Side-chain variation in a helical minibinder directed at SsaM

A tryptophan in a loop, with a helix on one side and a proline-containing stretch leading into a strand on the other, was the most distinctive residue of the site examined on the bacterial secretion system apparatus protein SsaM. An 85-residue minibinder was varied against this site, each mutant being built on the best design so far, the current lead, and compared with it. All structures and outcomes were computed, so each verdict reflects a prediction about the interface and none rests on an experiment.

Target sequence: MDWDLITERNIQLFIQLAGLAERPLATNMFWRQGQYETYLNYHNGRIHLCQILKQTFLDEELLFKALANWKPAAFQGIPQRLFLLRDGLAMSCSPPLSSSAELWLRLHHRQIKFLESQCVHG

Starting binder sequence: NNKREGVAYLSQAHQYAKMGELDEVIEKAREAYEAVIEDFELSEEDEEEAERLFEKIVKAAEKGEAEKALKAIEEFIRLVLKLQR

Backbone model:
């Protein structure tokens, strides 16, 4: 696979800054940290960031609560995809092609904070 | 690992409607509709309802009626969640 060297460096930097376990780089990477699952995927020159907050209940109202509470400014203007899994609430986005690992880190932390604020821990 | 593309696209359409990006609403609603048709074996009734909701979203967005688009998007999300059960 022919990664852009700048992209490869940014992925490595993101992993380090986010405190994720280092591992061989791949186009589809996954980490589990407590109740959170983090996915970083690379396809067609774009990064896809996905965060899942695991829940023990299926509650469709969590999705609608999250949709109602989403604000355009909260994610640096980058729209989020929200979806409900059997075991969690998930959100994902694709940062701009020219974006940096620091932007990816801010989005990652914003995804975590947003999901936490929507979910009842319990 | 899951085939929940329809809800994901509709959630983006919802956010674009809040942003006033009505052309993007239409694009994401179309992507959602195509994903639902592809991912599920719909009954005739559910296929007609999906088409009706898609057209409702498009018409609201074309008229600049963001609140109506938001409500139609939420209705479509409810349909897709029903199908996923």
């Amino acid at each position: 696979m022919d990664w852009d060297l700048i992209t490869e460096r940014n992925i490595q930097l993101f992993i380090q800054l986010a405190g994720l376990a280092e591992r061989p780089l791949a186009t589809n990477m996954f980490w589990r940290q407590g109740q959170y699952e983090t996915y970083l995927n690379y396809h067609n020159g774009r990064i896809h960031l996905c965060q899942i907050l695991k829940q023990t209940f299926l509650d469709e109202e969590l999705l609608f609560k999250a949709l109602a509470n989403w604000k355009p400014a909260a994610f640096q203007g980058i729209p989020q995809r929200l979806f409900l899994l059997r075991d969690g609430l998930a959100m994902s986005c694709s940062p701009p092609l020219s974006s940096s690992a620091e932007l990816w880190l801010r989005l990652h932390h914003r995804q975590i904070k947003f999901l936490e604020s929507q979910c009842v821990h319990g | 690992n899951n085939k929940r593309e329809g809800v994901a696209y509709l959630s983006q359409a919802h956010q674009y409607a809040k942003m006033g990006e009505l052309d993007e609403v239409i694009e994401k609603a179309r992507e959602a509709y195509e994903a639902v048709i592809e991912d599920f074996e719909l009954s005739e009734e559910d296929e007609e309802e999906a088409e009706r909701l898609f057209e409702k979203i498009v018409k609201a967005a074309e008229k600049g009626e963001a609140e109506k688009a938001l409500k139609a998007i939420e209705e479509f999300i409810r349909l897709v969640l029903k199908l996923q059960r």

In the starting model, the binder's first helix ran along the target strand from Arg81 to Leu85 and reached the loop containing Trp70. Its fourth helix rested on target Phe64, and its terminal Arg85 paired with target Glu60.

1. Lys18Ile, in the binder's first helix, was computed to be unfavorable. The lysine had lain against target Trp70 and hydrogen-bonded to the backbone of Leu67, Ala68 and Trp70, where a target helix ends and leaves carbonyl groups available to an ammonium group. Isoleucine touched target Pro72 instead and could donate no such bonds, which probably explained the decline. Binder Val7 also lost contact with target Phe83.

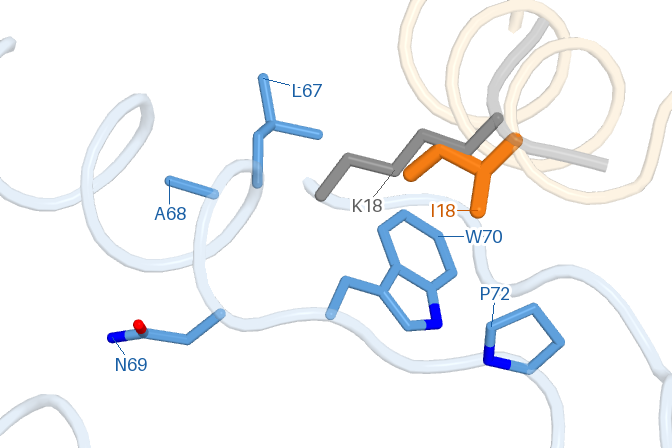
Lys18Ile is shown near target Leu67, Ala68, Trp70 and Pro72, with the old side chain in gray, the new one in orange and target residues in blue. The close-ups each come from a single predicted structure, whose polar contacts are dashed; the text goes by what most predictions agree on, which may be fewer bonds.

2. Lys18Tyr was computed to be strongly unfavorable. The mutant could not be placed reliably on the target, so no new contacts could be assigned. A rigid ring may have been too bulky for the place where the slender lysine had reached three backbone groups.

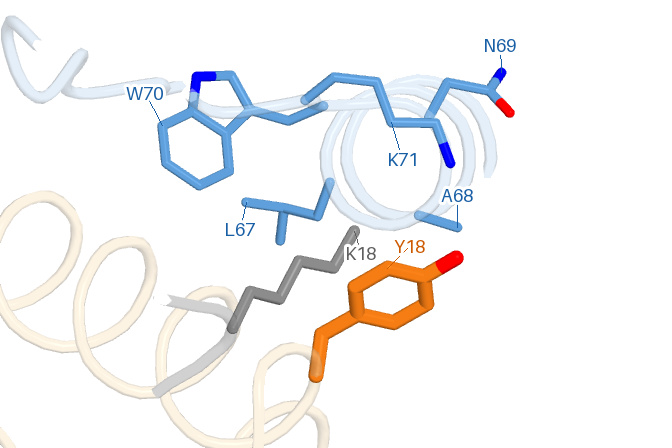
Lys18Tyr is shown beside target residues Leu67 to Lys71.

3. Glu74His/Ile77Val, in the fourth helix, was computed to be unfavorable. Both positions touched target Phe64 before and after. Elsewhere, binder Leu81 gained contact with target Leu63, while binder Arg4 lost its hydrogen bond to the backbone of target Leu84. The smaller valine may have covered the phenyl ring less well, but the effects of the two mutations could not be separated.

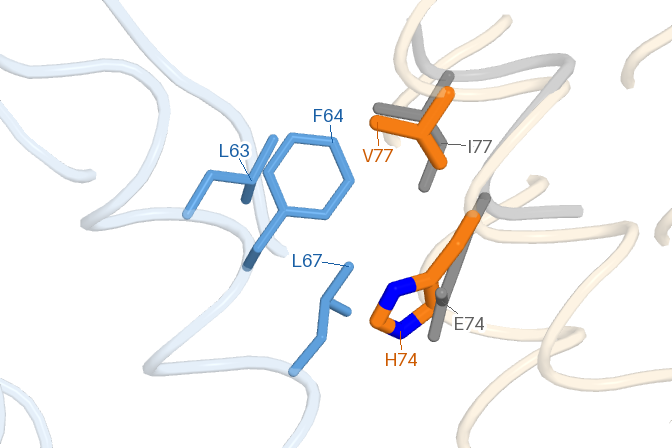
Glu74His/Ile77Val is shown with target Leu63, Phe64 and Leu67.

4. For Gln15Tyr, in the first helix, the computed effect was strongly unfavorable. Glutamine had contacted target Trp70 and Gln80 and hydrogen-bonded to the Gln80 backbone, whereas tyrosine lay against Trp70, Pro72 and Pro79 without that bond. Binder Arg4, Tyr16 and Lys18 each lost an interaction, although binder Arg78 gained a salt bridge to target Glu60. The ring apparently sacrificed a polar anchor and disturbed the seating of the helix.

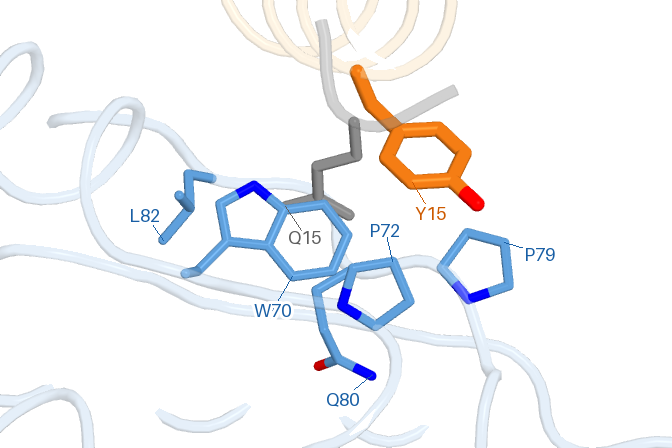
Gln15Tyr is shown among target Trp70, Pro72, Pro79 and Gln80.

5. His14Met was also computed to be strongly unfavorable. Either side chain reached from the first helix to target Leu67. Around target Trp70, binder Gln15 gained a hydrogen bond and binder Lys18 lost its packing. These modest changes did not explain so large an effect.

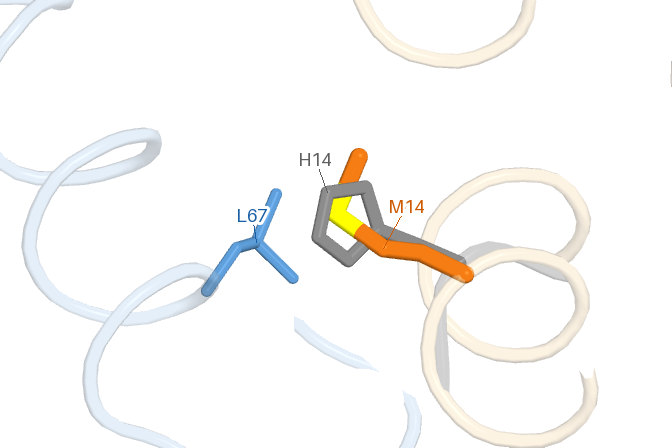
His14Met is shown next to target Leu67.

6. Val7Ile/His14Ile gave a strongly unfavorable computed result. Binder Val7 had rested on target Phe83 and binder His14 on target Leu67, but the mutant yielded no dependable arrangement of the complex. Losing the ring at position 14 was a plausible cause, given the methionine result, although the extra bulk at position 7 could also have contributed.

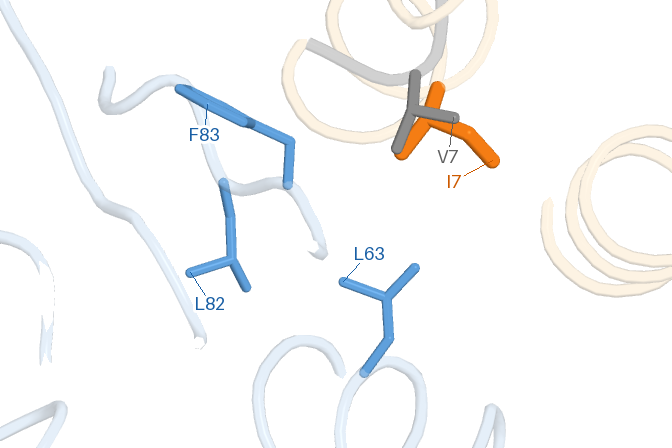
The Val7Ile mutation of this pair is shown with target Leu63, Leu82 and Phe83.

7. Gln12Ser/Glu74Asp, which shortened two side chains, was computed to be unfavorable. Binder Gln12 had lain along target Arg81, which serine only grazed, while Asp74 kept the contact with target Phe64. Reduced coverage of the arginine was the more visible loss, but neither mutation was tested alone.

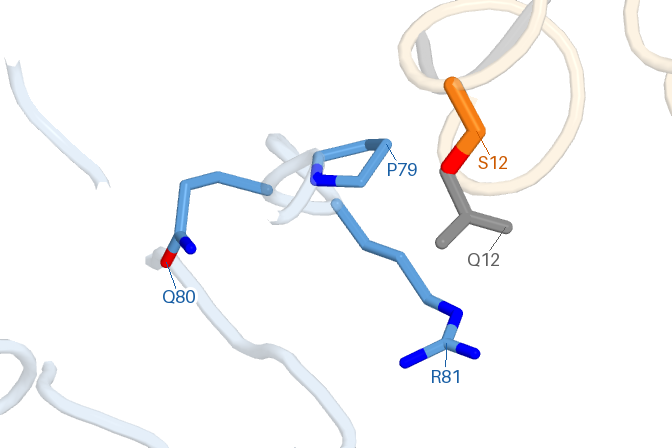
The Gln12Ser mutation is shown with target Pro79, Gln80 and Arg81.

8. Arg4His, near the start of the first helix, was computed to be favorable, and this mutant became the current lead. Arginine had touched target Leu85 and hydrogen-bonded to the Leu84 backbone, whereas histidine settled against target Phe83. A compact ring may have suited this hydrophobic stretch of strand better than a long, charged side chain.

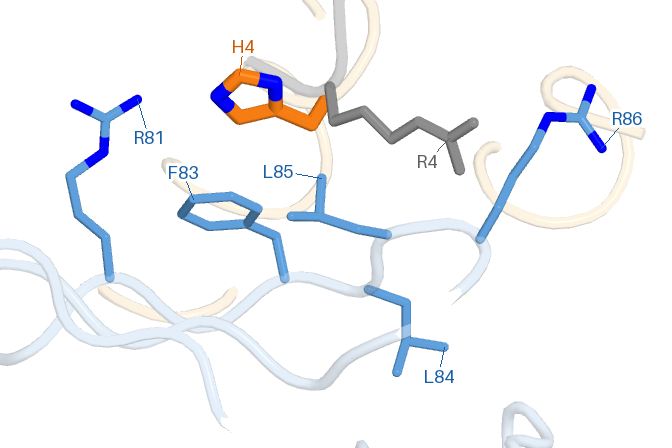
Arg4His is shown beside target Phe83, Leu84 and Leu85.

9. Ser11Phe was computed to be unfavorable. Serine had contacted target Leu82 and hydrogen-bonded to its backbone. Phenylalanine lost that bond but reached target Leu63, Leu67, Gln80, Leu82, Met91 and Phe114. Binder Ala8 gained interactions with the strand, His4 and Val7 both left target Phe83, and binder Met19 exchanged target Trp70 for Gly77. The ring seemed to win its broader contact at the cost of shifting the helix.

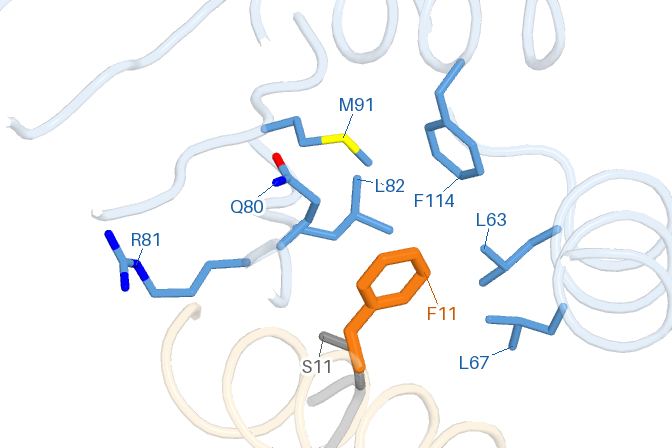
Ser11Phe is shown among target Leu63, Leu67, Leu82, Met91 and Phe114.

10. The computed effect of Gln12Glu/Gln15Val was unfavorable. Glu12 added a salt bridge to target Arg81, and binder Ala8 gained contact with target Phe83. Val15 remained against target Trp70 and Pro79 but lost both the packing and the backbone hydrogen bond at Gln80, making it the likelier source of the penalty.

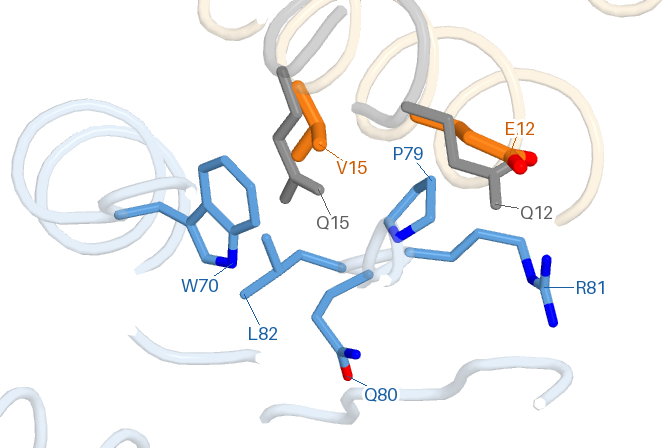
Gln12Glu/Gln15Val is shown with target Trp70, Pro79, Gln80 and Arg81.

11. Gln12Glu alone was computed to be neutral and was not retained. Glutamate kept the packing against target Arg81 and again formed the salt bridge, while binder Gln15 gained a hydrogen bond to target Trp70. The cost of removing water from the charges may have offset their attraction. This result pointed to valine as the liability in the preceding mutant.

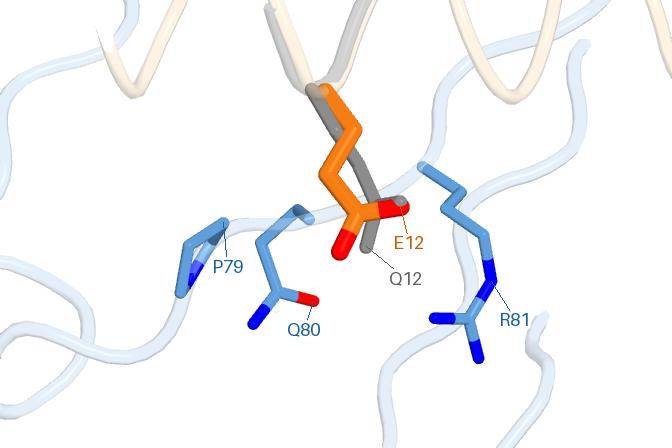
Gln12Glu is shown near target Pro79, Gln80 and Arg81.

12. Lys18Gln/Arg85His was computed to be unfavorable. Of the lysine's hydrogen bonds to the target backbone, glutamine preserved only the one to Leu67. At the binder's terminus, histidine gave up the salt bridge to target Glu60 and found no stable partner. Either loss of positive charge could have been responsible.

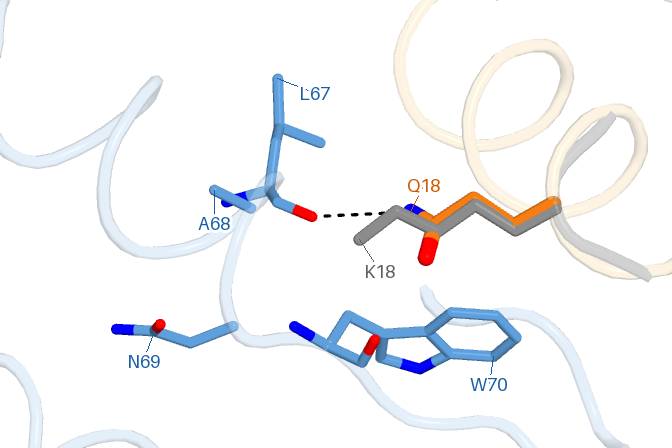
The Lys18Gln mutation is shown with target Leu67, Ala68, Asn69 and Trp70.

13. Gln15Thr was computed to be favorable and joined His4 in the current lead. Threonine no longer touched target Pro79 but kept the contacts with Trp70 and Gln80, including the backbone hydrogen bond. Binder Ala8 and Met19 gained contacts with target Phe83 and Gly77, respectively, and binder Gln12 hydrogen-bonded to target Arg81. Threonine resembles valine in shape but carries a hydroxyl, so it may have let the helix sit closer while preserving the polar anchor.

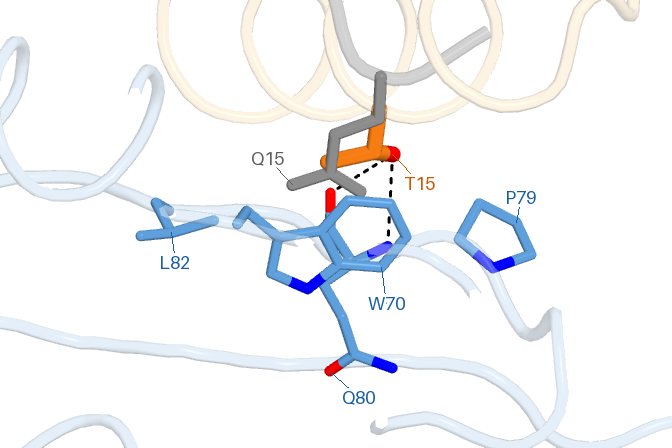
Gln15Thr is shown with target Trp70, Pro79, Gln80 and Leu82.

14. His4Val made no appreciable computed difference, and histidine stayed. In the current lead, histidine touched target Phe83 and Leu85 and hydrogen-bonded to the Leu84 backbone, while valine kept only the Phe83 contact. Since the original arginine had lacked just that contact, reaching Phe83 appeared to matter most here.

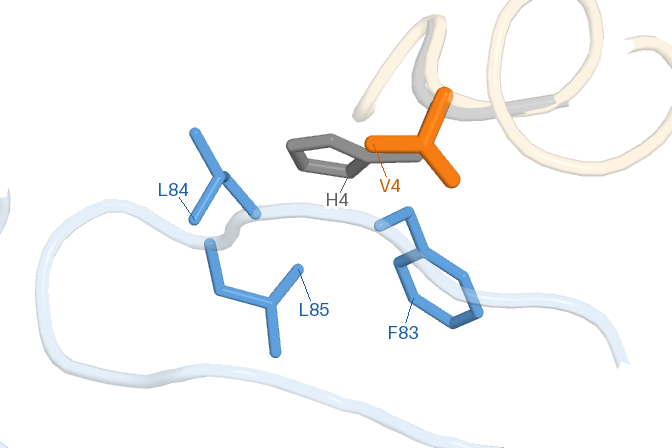
His4Val is shown alongside target Phe83, Leu84 and Leu85.

15. Gln12Glu/Tyr16Trp was computed to be favorable, and both mutations entered the current lead. Glu12 replaced a hydrogen bond to target Arg81 with a salt bridge, and Trp16, like the tyrosine, lay on target Pro79. Proline packs well against aromatic faces, and the broader indole may have covered it better. Gln12Glu had been neutral earlier, but in a different background, so the gain could not be assigned to tryptophan alone.

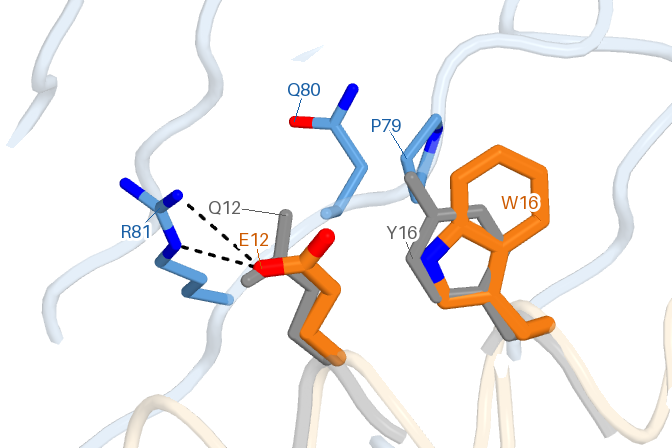
Gln12Glu/Tyr16Trp is shown with target Pro79, Gln80 and Arg81.

16. The reversion Thr15Gln was computed to be unfavorable. Glutamine retained the threonine's interactions and added a hydrogen bond to target Trp70 and contact with Pro79, so the contacts alone did not explain the result. The longer, more flexible side chain may have been costlier to hold in place.

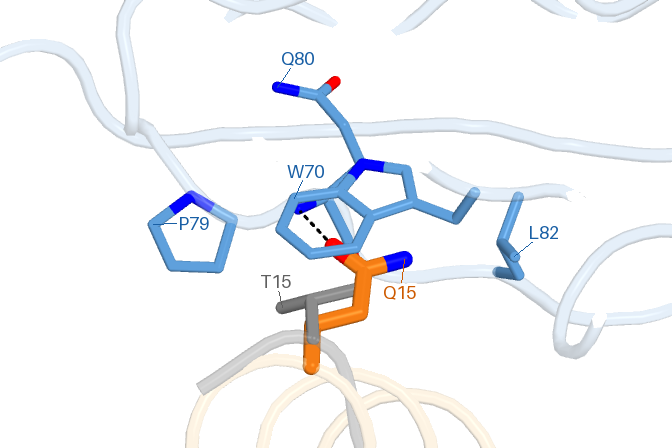
Thr15Gln is shown near target Trp70, Pro79 and Gln80.

17. Ala8Asp, facing the target strand, was computed to be neutral and was not carried forward. Alanine had touched target Arg81 and Phe83, whereas aspartate touched only Arg81 and formed no salt bridge. Binder His4 also left Phe83, but new interactions of binder Asn1, Lys3 and Ser11 with target Arg86, Phe83 and Arg81, respectively, may have compensated.

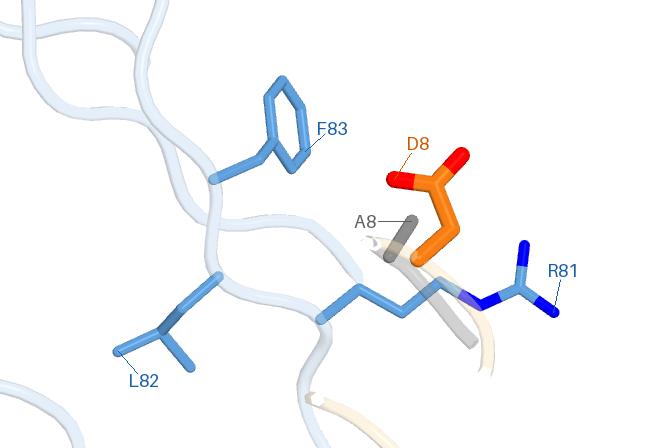
Ala8Asp is shown with target Arg81, Leu82 and Phe83.

18. His14Trp was likewise computed to be neutral, leaving the current lead unchanged. Tryptophan kept the contact with target Leu67 and added a hydrogen bond to its backbone, while binder Lys18 lost its bonds to the backbone of target Leu67, Ala68 and Trp70. The indole seemed to substitute one way of engaging this helix end for another.

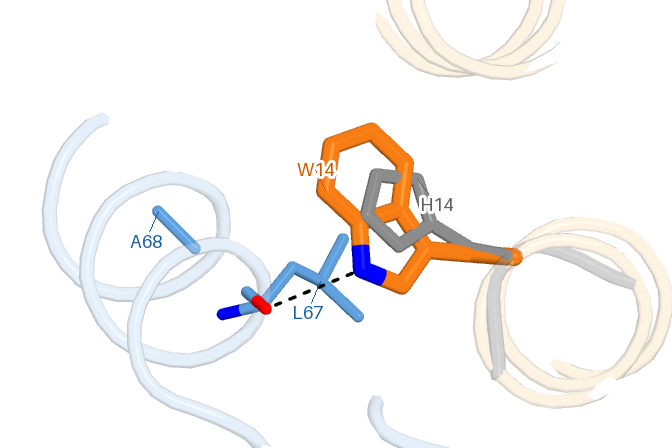
His14Trp is shown beside target Leu67 and Ala68.

The best design was mutant 15, which carried Arg4His/Gln12Glu/Gln15Thr/Tyr16Trp. It was computed to be far more favorable than the start, and its interface was predicted with confidence.

Final binder sequence: NNKHEGVAYLSEAHTWAKMGELDEVIEKAREAYEAVIEDFELSEEDEEEAERLFEKIVKAAEKGEAEKALKAIEEFIRLVLKLQR

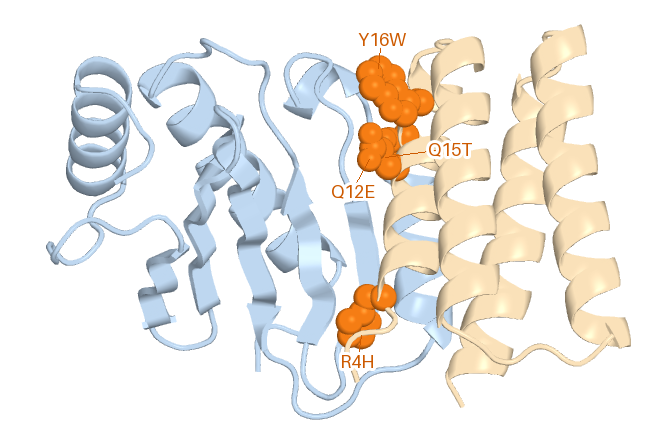
The whole final complex is shown with the target in pale blue, the binder in pale orange and the side chains that differ from the start as orange spheres.

Overall, the predictions favored a first helix that combined hydrogen bonds to the target backbone with close packing. Small hydroxyl side chains at binder positions 11 and 15 suited the backbone of target Leu82 and Gln80, and lysine at 18 suited the helix end beside Trp70. Packing was best served by histidine or valine at 4 against target Phe83, and by histidine or tryptophan at 14 against Leu67. Glutamate at 12 and tryptophan at 16 were favored as a pair, facing target Arg81 and Pro79. The best design also kept binder Glu74, Ile77, Arg78 and Leu81 around target Phe64, and binder Arg85 opposite target Glu60.

The predictions disfavored large rings at binder positions 11, 15 and 18, side chains unable to hydrogen-bond at 15 and 18, and methionine at 14. With less certainty, because the mutations came in pairs, they also argued against isoleucine at 14 and shorter side chains at 12, 74, 77 and 85.